# Side-chain swaps in a nanobody against 3-hydroxyacyl-CoA dehydrogenase

The target is 3-hydroxyacyl-CoA dehydrogenase from Kocuria.

Target sequence: MPITSHRPPTPRTGDRTAAPGTARPYVWRQQQRTAPRPSAPGTERERATALIRAVAVAAVEVLAGARPARQLARWAEPEIVDRLHRRAVLLQRRRALEPAEAPVHRVHQHSEVRSQRVCAVDAGIYEAALVICDDARSRAVVVRAERQEKAWRITVLEVG

Starting nanobody, numbered sequentially rather than by an antibody scheme: QWQLVESGGGLVQAGGSLRLSCTASGRNLSDFVSGWYRQTAGNEREWVAYILRLGATIYADSVKGRFTISRDNAKNTVYLQMNSLKPEDTAVYYCAAVPYERRPSGYSIQNPSWGQGTPVTVSS

The predicted pose of the binder on its target:
């Protein structure tokens, strides 16, 4: 979603010479990321791991405002997507209330997996915890992926 | 029906240690990914550590090497051993359990369960 008129800040405004409480002068990243696409797979574990990594990074990007939550609907249960979306909206509201120079407005859009633990719990069921990092922070993500007939579904997705 | 209860917080001097406990009733923690978060006023909860169902652990960089998460299934309790505490560790610590099982109705609806928190203050 654009964050302001084509979407620079309003009243632009910008970095502040504009009045406080206006749309912020930083335009959060305007580029949209493509939906996650895990690599072509090897073993079942490798396929699950690739999906888990992609979804975990995408979830953090949703909360940072860099990706719409609906891109996860291909894999994640509807209530998971909806909860993630609602949290992203609340976080965006908080960011909009911060002064233009606050660190929260300096969002870097490249989140990467720092570390992960992936466990096969049962045939076709994988549980993972991952650390996803950008410039100044790390976030944990807990993911459960289940193979259902011909497709993978994300049945647990929690971002810390 | 089910709840998480944290204990073990308190006031400690920098360099000291505390052990936090989180005991579950109503459900077995072995059916969950368990973890600890912490929160200072005005900020979102910050993740600290997780322990997976099969025992693998993962830590935030800020605490790795100083904190250890563990679980005792017989006591239905997860622990956070906090050593070499620093003033920046001051926070309310929350236990969280993330369900991983599918509901009997077939679809998973997964909300984390949280305790009420236990305050930790590290004085300099």
């Amino acid at each position: 979603m654009p964050i302001t008129s084509h979407r620079p800040p309003t009243p632009r405004t910008g970095d502040r010479t504009a009045a406080p409480g206006t749309a912020r002068p930083y335009v959060w990243r305007q580029q949209q990321r493509t939906a996650p696409r895990p690599s072509a797979p090897g073993t079942e574990r490798e396929r699950a791991t690739a999906l888990i990594r992609a979804v975990a990074v995408a979830a953090v990007e949703v909360l940072a405002g860099a990706r719409p939550a609906r891109q996860l609907a291909r894999w994640a249960e509807p209530e998971i997507v909806d909860r993630l979306h609602r949290r992203a909206v609340l976080l965006q509201r908080r960011r909009a209330l911060e002064p233009a120079e606050a660190p929260v407005h300096r969002v870097h859009q490249h989140s990467e997996v720092r570390s992960q633990r992936v466990c096969a719990v049962d045939a076709g069921i994988y549980e993972a915890a991952l650390v996803i990092c950008d410039d100044a922070r790390s976030r944990a993500v807990v993911v459960r992926a289940e193979r259902q007939e011909k497709a993978w579904r994300i049945t647990v997705l929690e971002v810390g | 029906q089910w709840q998480l209860v944290e204990s073990g917080g308190g006031l400690v001097q920098a360099g000291g240690s505390l052990r936090l406990s989180c005991t579950a009733s109503g459900r077995n923690l072995s059916d969950f990914v368990s973890g600890w978060y912490r929160q200072t006023a005005g900020n979102e909860r910050e993740w600290v550590a997780y322990i997976l169902r099969l025992g693998a652990t993962i830590y935030a960089d800020s605490v790795k090497g100083r904190f250890t998460i563990s679980r005792d299934n017989a006591k239905n309790t997860v622990y956070l051993q906090m050593n070499s505490l620093k003033p920046e560790d001051t926070a309310v610590y929350y236990c969280a359990a993330v369900p991983y099982e599918r509901r009997p109705s077939g679809y998973s609806i997964q909300n984390p369960s949280w305790g009420q928190g236990t305050p930790v203050t590290v004085s300099s």

All structures and binding outcomes here are predicted by computation, not measured in a laboratory.

## V98N and P112Y

Problem: The starting nanobody is our working design. What happens if its CDR3 takes both V98N and P112Y?

Solution: The variant is a far poorer predicted binder, and neither swap is kept. V98 and P112 both rest against target E158, but after the swaps the nanobody cannot be placed reliably. Asparagine may bring a polar group into a snug site, while tyrosine adds bulk and removes proline's backbone restraint. This pair alone cannot tell us which matters.

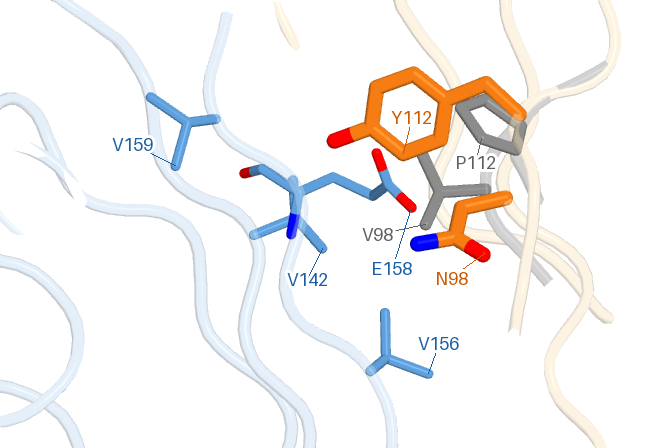
V98N and P112Y are overlaid on the earlier pose near target V142, V156 and E158, with old side chains gray, new ones orange and target residues blue. The close-ups each come from a single predicted structure, whose polar contacts are dashed; the description keeps to bonds found in a majority of the models.

## I58T and N111T

Problem: How does the design fare with two threonines, I58T in CDR2 and N111T in CDR3?

Solution: The modelled interface deteriorates, so the working design stands. Binder I58 lies across two target strands, touching S115, Q116, R117, A129, L130 and V131, and N111 hydrogen-bonds to target R83. The variant has no dependable pose. Threonine may cover the strands less well or fall short of the arginine, and either could be responsible.

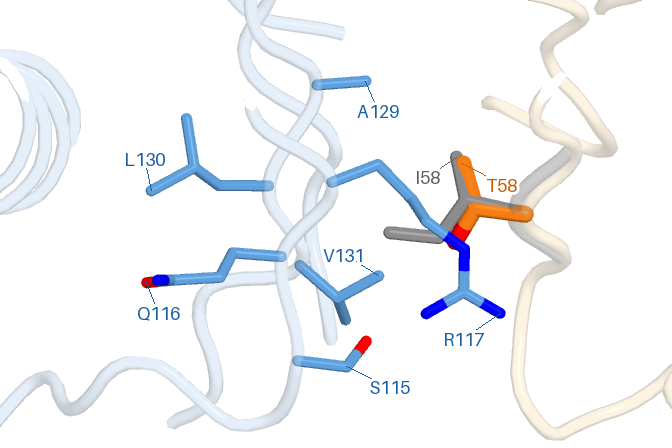
I58T is superimposed on the earlier pose beside target S115 to R117 and A129 to V131.

## I58Y

Problem: What about a larger side chain at that CDR2 position, with I58Y alone?

Solution: This is a much poorer predicted binder, and I58 stays. Isoleucine's broad contact with the two strands gives way to an uncertain placement. Together with the threonine variant, this suggests a site suited to a compact, branched hydrophobic group.

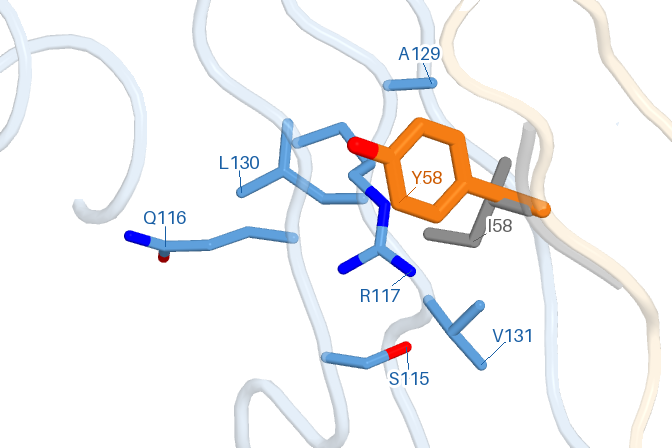
I58Y is laid onto the earlier pose among target residues including R117, A129 and V131.

## L52F and L54F

Problem: Two CDR2 leucines become aromatic in L52F and L54F. What do you expect?

Solution: The modelled interface deteriorates sharply, and both leucines remain. L52 sits against target A128 and A129, whereas L54 only grazes target A120. With the phenylalanines, no convincing complex emerges. Crowding at the more closely packed position 52 is plausible, though the swaps are not separated here.

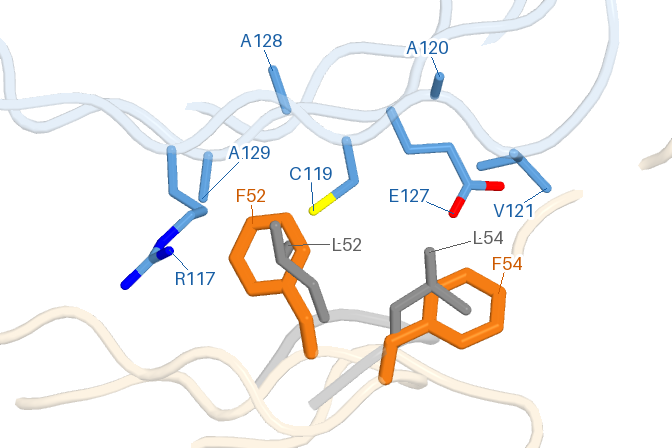
L52F and L54F appear with target residues including A120, V121, A128 and A129.

## Y100R

Problem: Suppose CDR3 gains a positive charge through Y100R. Which way does the prediction move?

Solution: Predicted binding is about the same, and the swap is not adopted. Y100 packs against target E127 and R144, while the new arginine sits near the like charge of R144. Binder R102 also loses its salt bridge to target E146.

Gains elsewhere may offset these costs. Binder E44 forms a salt bridge with target R94, and target E127 picks up packing from binder V33 and a backbone hydrogen bond with binder R53.

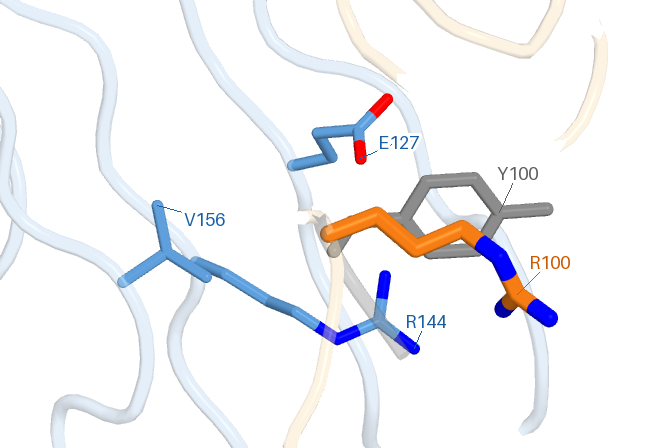
Y100R is shown beside target E127, R144 and V156.

## L52Y

Problem: Back in CDR2, what does L52Y do on its own?

Solution: It makes a far poorer predicted binder and is set aside. Leucine fits against target A128 and A129, but the tyrosine variant finds no trustworthy pose. Such small target residues probably let the strand approach closely, leaving little room for a rigid ring.

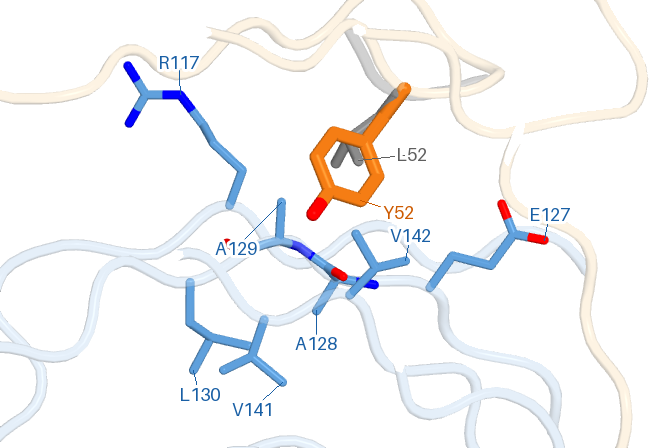
L52Y is overlaid on the earlier pose near target residues including A128, A129 and V142.

## L52W

Problem: Tryptophan offers a broader nonpolar face. How does L52W compare with the working design?

Solution: Again the modelled interface deteriorates greatly, so L52 is retained. No well-defined arrangement replaces leucine's contact with the two target alanines. Since tyrosine and tryptophan each cost so much alone, size and shape seem likelier causes than tyrosine's hydroxyl.

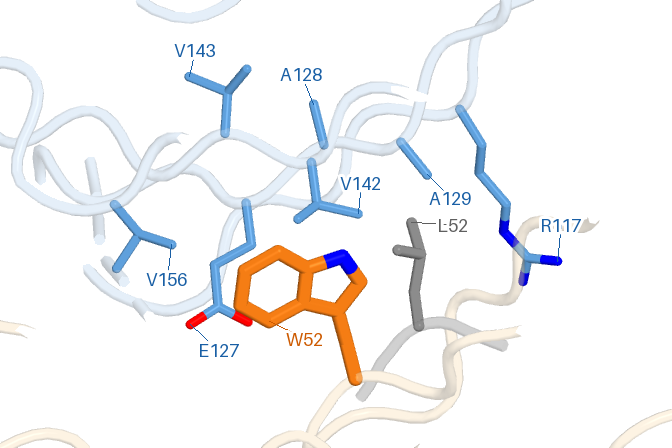
L52W is drawn with target residues including R117, A128, A129 and V142.

## L52W and T57Q

Problem: What if L52W comes with a second CDR2 swap, T57Q?

Solution: The pair gives a much poorer predicted binder and is dropped. In the working design, L52 meets the target alanines and T57 makes a backbone hydrogen bond with target R117. The variant's position is too uncertain to assign contacts. L52W is damaging enough alone that we learn little about glutamine at 57, except that it offers no rescue.

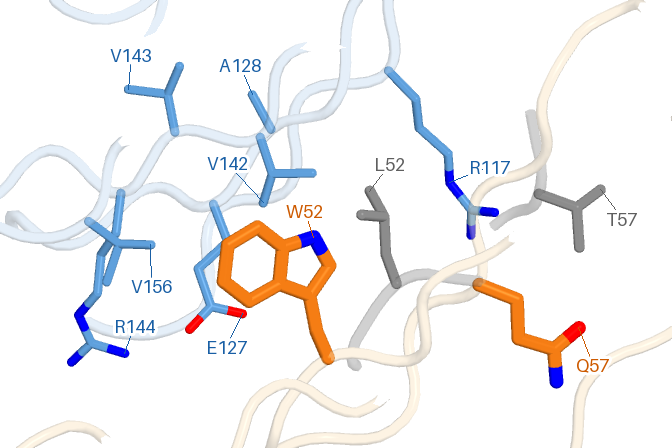
L52W and T57Q are shown with target residues including R117, E127 and A128.

## A56W and P112Y

Problem: Consider two added rings, A56W in CDR2 and P112Y in CDR3. What follows?

Solution: The modelled interface holds roughly level, and the working design is unchanged. W56 keeps alanine's contact with target R117 and reaches C119. Y112 gives up proline's packing against target E158 and only brushes T155 and V156.

The nanobody also shifts. Its Y37 moves from target G160 to pack and hydrogen-bond with E158, its V33 trades target V142 for E127, and its W47 leaves target V131. Since P112Y is tolerated here, V98N becomes the stronger suspect in the first variant.

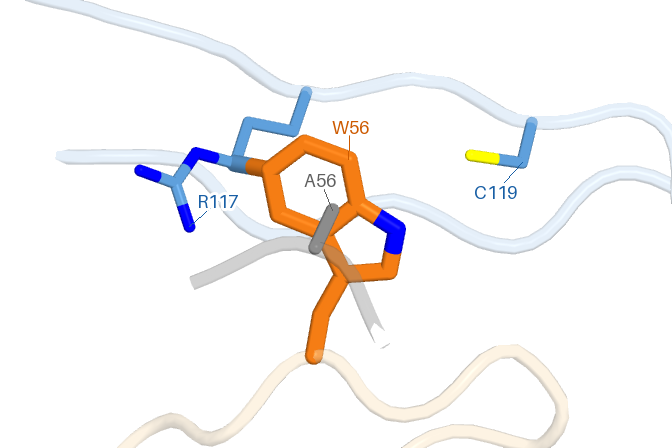
A56W appears next to target R117 and C119.

## Y50E

Problem: Y50E replaces a CDR2 ring with an acid. How does the interface respond?

Solution: The result is a far poorer predicted binder, so Y50 stays. The tyrosine covers target A140 and V142, and with glutamate the complex is no longer modelled with confidence. A likely reason is that a carboxylate is costly to remove from water, and these nonpolar residues offer it no compensating partner.

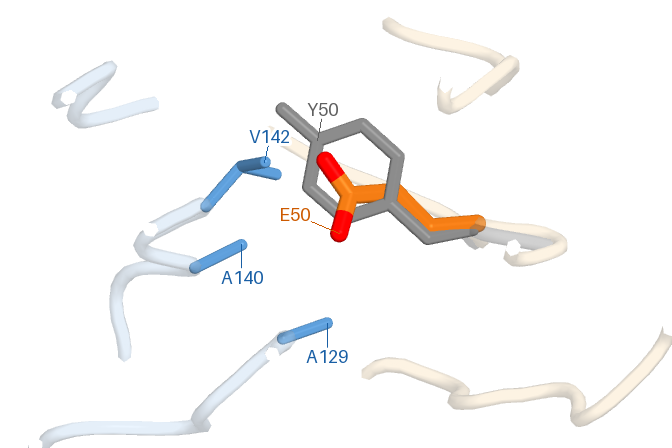
Y50E is superimposed on the earlier pose beside target A129, A140 and V142.

## R53N

Problem: What comes of R53N, which puts a short, neutral side chain in CDR2?

Solution: The modelled interface deteriorates, and arginine is kept. R53 only skims target V121 and E127, while N53 makes a backbone hydrogen bond with E127. However, binder R102 loses its salt bridge to target E146. That loss, or the removal of positive charge near E127, may outweigh the new bond, though the contacts do not settle it.

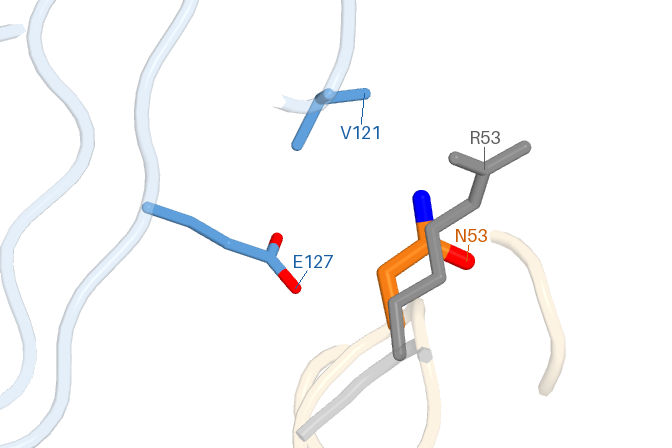
R53N is shown with target V121 and E127.

## Y107S and P112Y

Problem: CDR3 loses one tyrosine and gains another through Y107S and P112Y. What is the net effect?

Solution: Predicted binding hardly changes, and neither swap goes forward. Y107's packing against target E77 dwindles to a light touch with serine, while Y112 lies against target E158 as proline does.

As the pose shifts, binder R53 packs against target E127, binder R103 forms a salt bridge with target E79, and binder Y100 leaves E127 and hydrogen-bonds to target E146. Binder V98 loses contact with E158. The gains and losses appear to cancel.

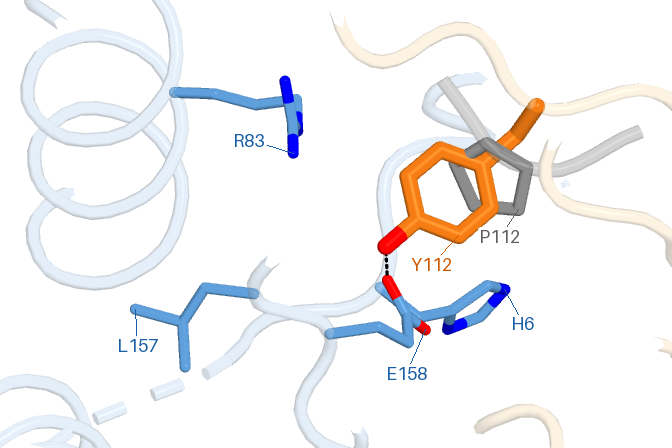
P112Y is drawn with target H6, R83, L157 and E158.

## Y50W and N111D

Problem: Now take Y50W in CDR2 with N111D in CDR3. Where does this variant land?

Solution: It is about as good a predicted binder as the working design, which stays in place. W50 retains tyrosine's contacts with target A140 and V142 and adds V141. D111 turns the hydrogen bond with target R83 into a salt bridge.

In the shifted pose, binder W47 reaches target G160, but binder T57, I58 and P112 lose their respective links to target R117, Q116 and E158. Set beside Y50E, this suggests that position 50 suits an aromatic face.

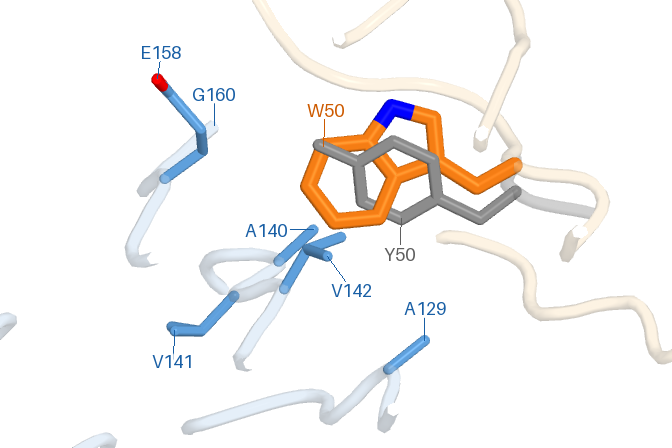
Y50W appears among target residues including A140, V141 and V142.

## Y50H and R53F

Problem: What happens when CDR2 carries Y50H and R53F together?

Solution: The modelled interface deteriorates severely, and both swaps are discarded. Y50's packing against target A140 and V142 and R53's slight contact with target V121 and E127 give way to an unresolved pose. Histidine may be too small and polar for the nonpolar patch. Losing arginine may also hurt, as it does in R53N, so the blame cannot be assigned.

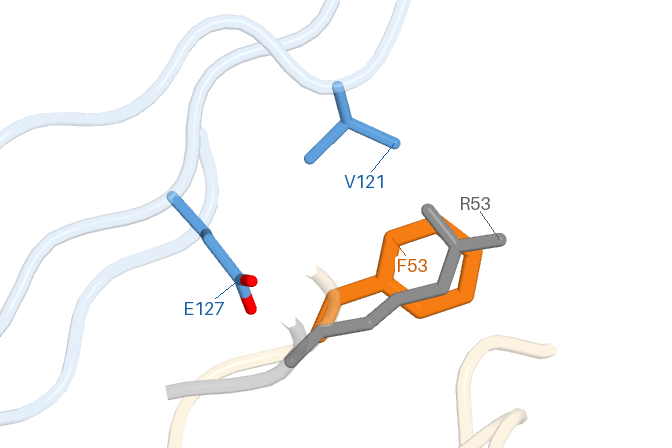
R53F is shown beside target V121 and E127.

## Q110L

Problem: Q110L exchanges a polar CDR3 side chain for a hydrophobic one. What is your guess?

Solution: The variant is a better predicted binder and becomes the working design. Q110 only brushes target R83, T155, V156 and E158, and L110 has no consistent target contact, so direct contacts do not explain the gain. Leucine might favor a useful loop shape, but that is conjecture.

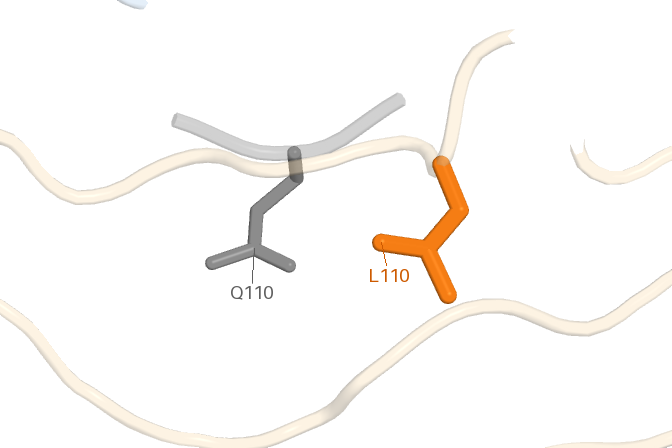
Q110L is shown with the old binder laid onto the new pose and no target residue near enough to draw.

## Y100Q and Y107Q

Problem: With L110 in place, what do the CDR3 swaps Y100Q and Y107Q bring?

Solution: The modelled interface improves greatly, and both are carried forward. In the working design, Y100 packs against target E127, V142, R144 and V156 and makes a backbone hydrogen bond with R144. Q100 keeps that bond and the E127 contact. Y107 lightly touches target E79 and R83, while Q107 grazes only E79.

Elsewhere, binder I58 gains target S115, binder V98 gains target V142, and binder N111 regains its hydrogen bond to target R83. Slimmer, flexible glutamines may let the surrounding residues settle more favorably, though neither swap can take the credit alone.

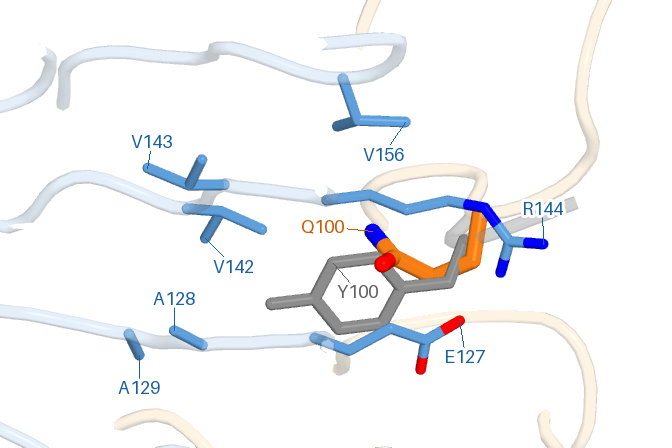
Y100Q is drawn with target residues including E127, V142, R144 and V156.

## The design with Y100Q, Y107Q and Q110L

The best design overall carries these three CDR3 swaps. It is a far better predicted binder than the start, and its interface is modelled with confidence.

Final sequence: QWQLVESGGGLVQAGGSLRLSCTASGRNLSDFVSGWYRQTAGNEREWVAYILRLGATIYADSVKGRFTISRDNAKNTVYLQMNSLKPEDTAVYYCAAVPQERRPSGQSILNPSWGQGTPVTVSS

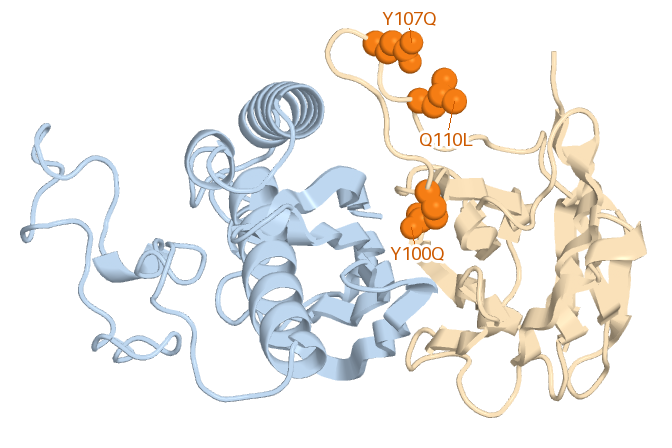
The whole final complex shows the target in pale blue and the binder in pale orange, with Y100Q, Y107Q and Q110L as orange spheres.

## What this target wants from a binder

The predictions favor a closely fitted, largely nonpolar CDR2 against the target's strands. That means leucine at 52 against target A128 and A129, isoleucine at 58 spanning two strands, and a large aromatic at 50 over target A140 and V142. Binder V33, Y37 and W47 extend this surface, although no variant tests them.

Polar contacts surround that core in the final model. Binder R53 forms a salt bridge with target E127 despite the nearby positive R144, and binder T57 makes a backbone hydrogen bond with target R117. Among the untested framework acids, E44 pairs with target R94 and R137, and D61 with target R114.

In CDR3, the predictions favor glutamines at 100 and 107 as a pair, and leucine at 110, which makes a backbone hydrogen bond with target R83 in the final complex. They are also consistent with keeping a small hydrophobic residue at 98 and a polar partner for R83 at 111.

They disfavor aromatic rings at 52, tyrosine at 58, an acid at 50 and asparagine at 53. Against this target, a side chain's fit appears to matter more for predicted binding than its size or the range of residues it touches.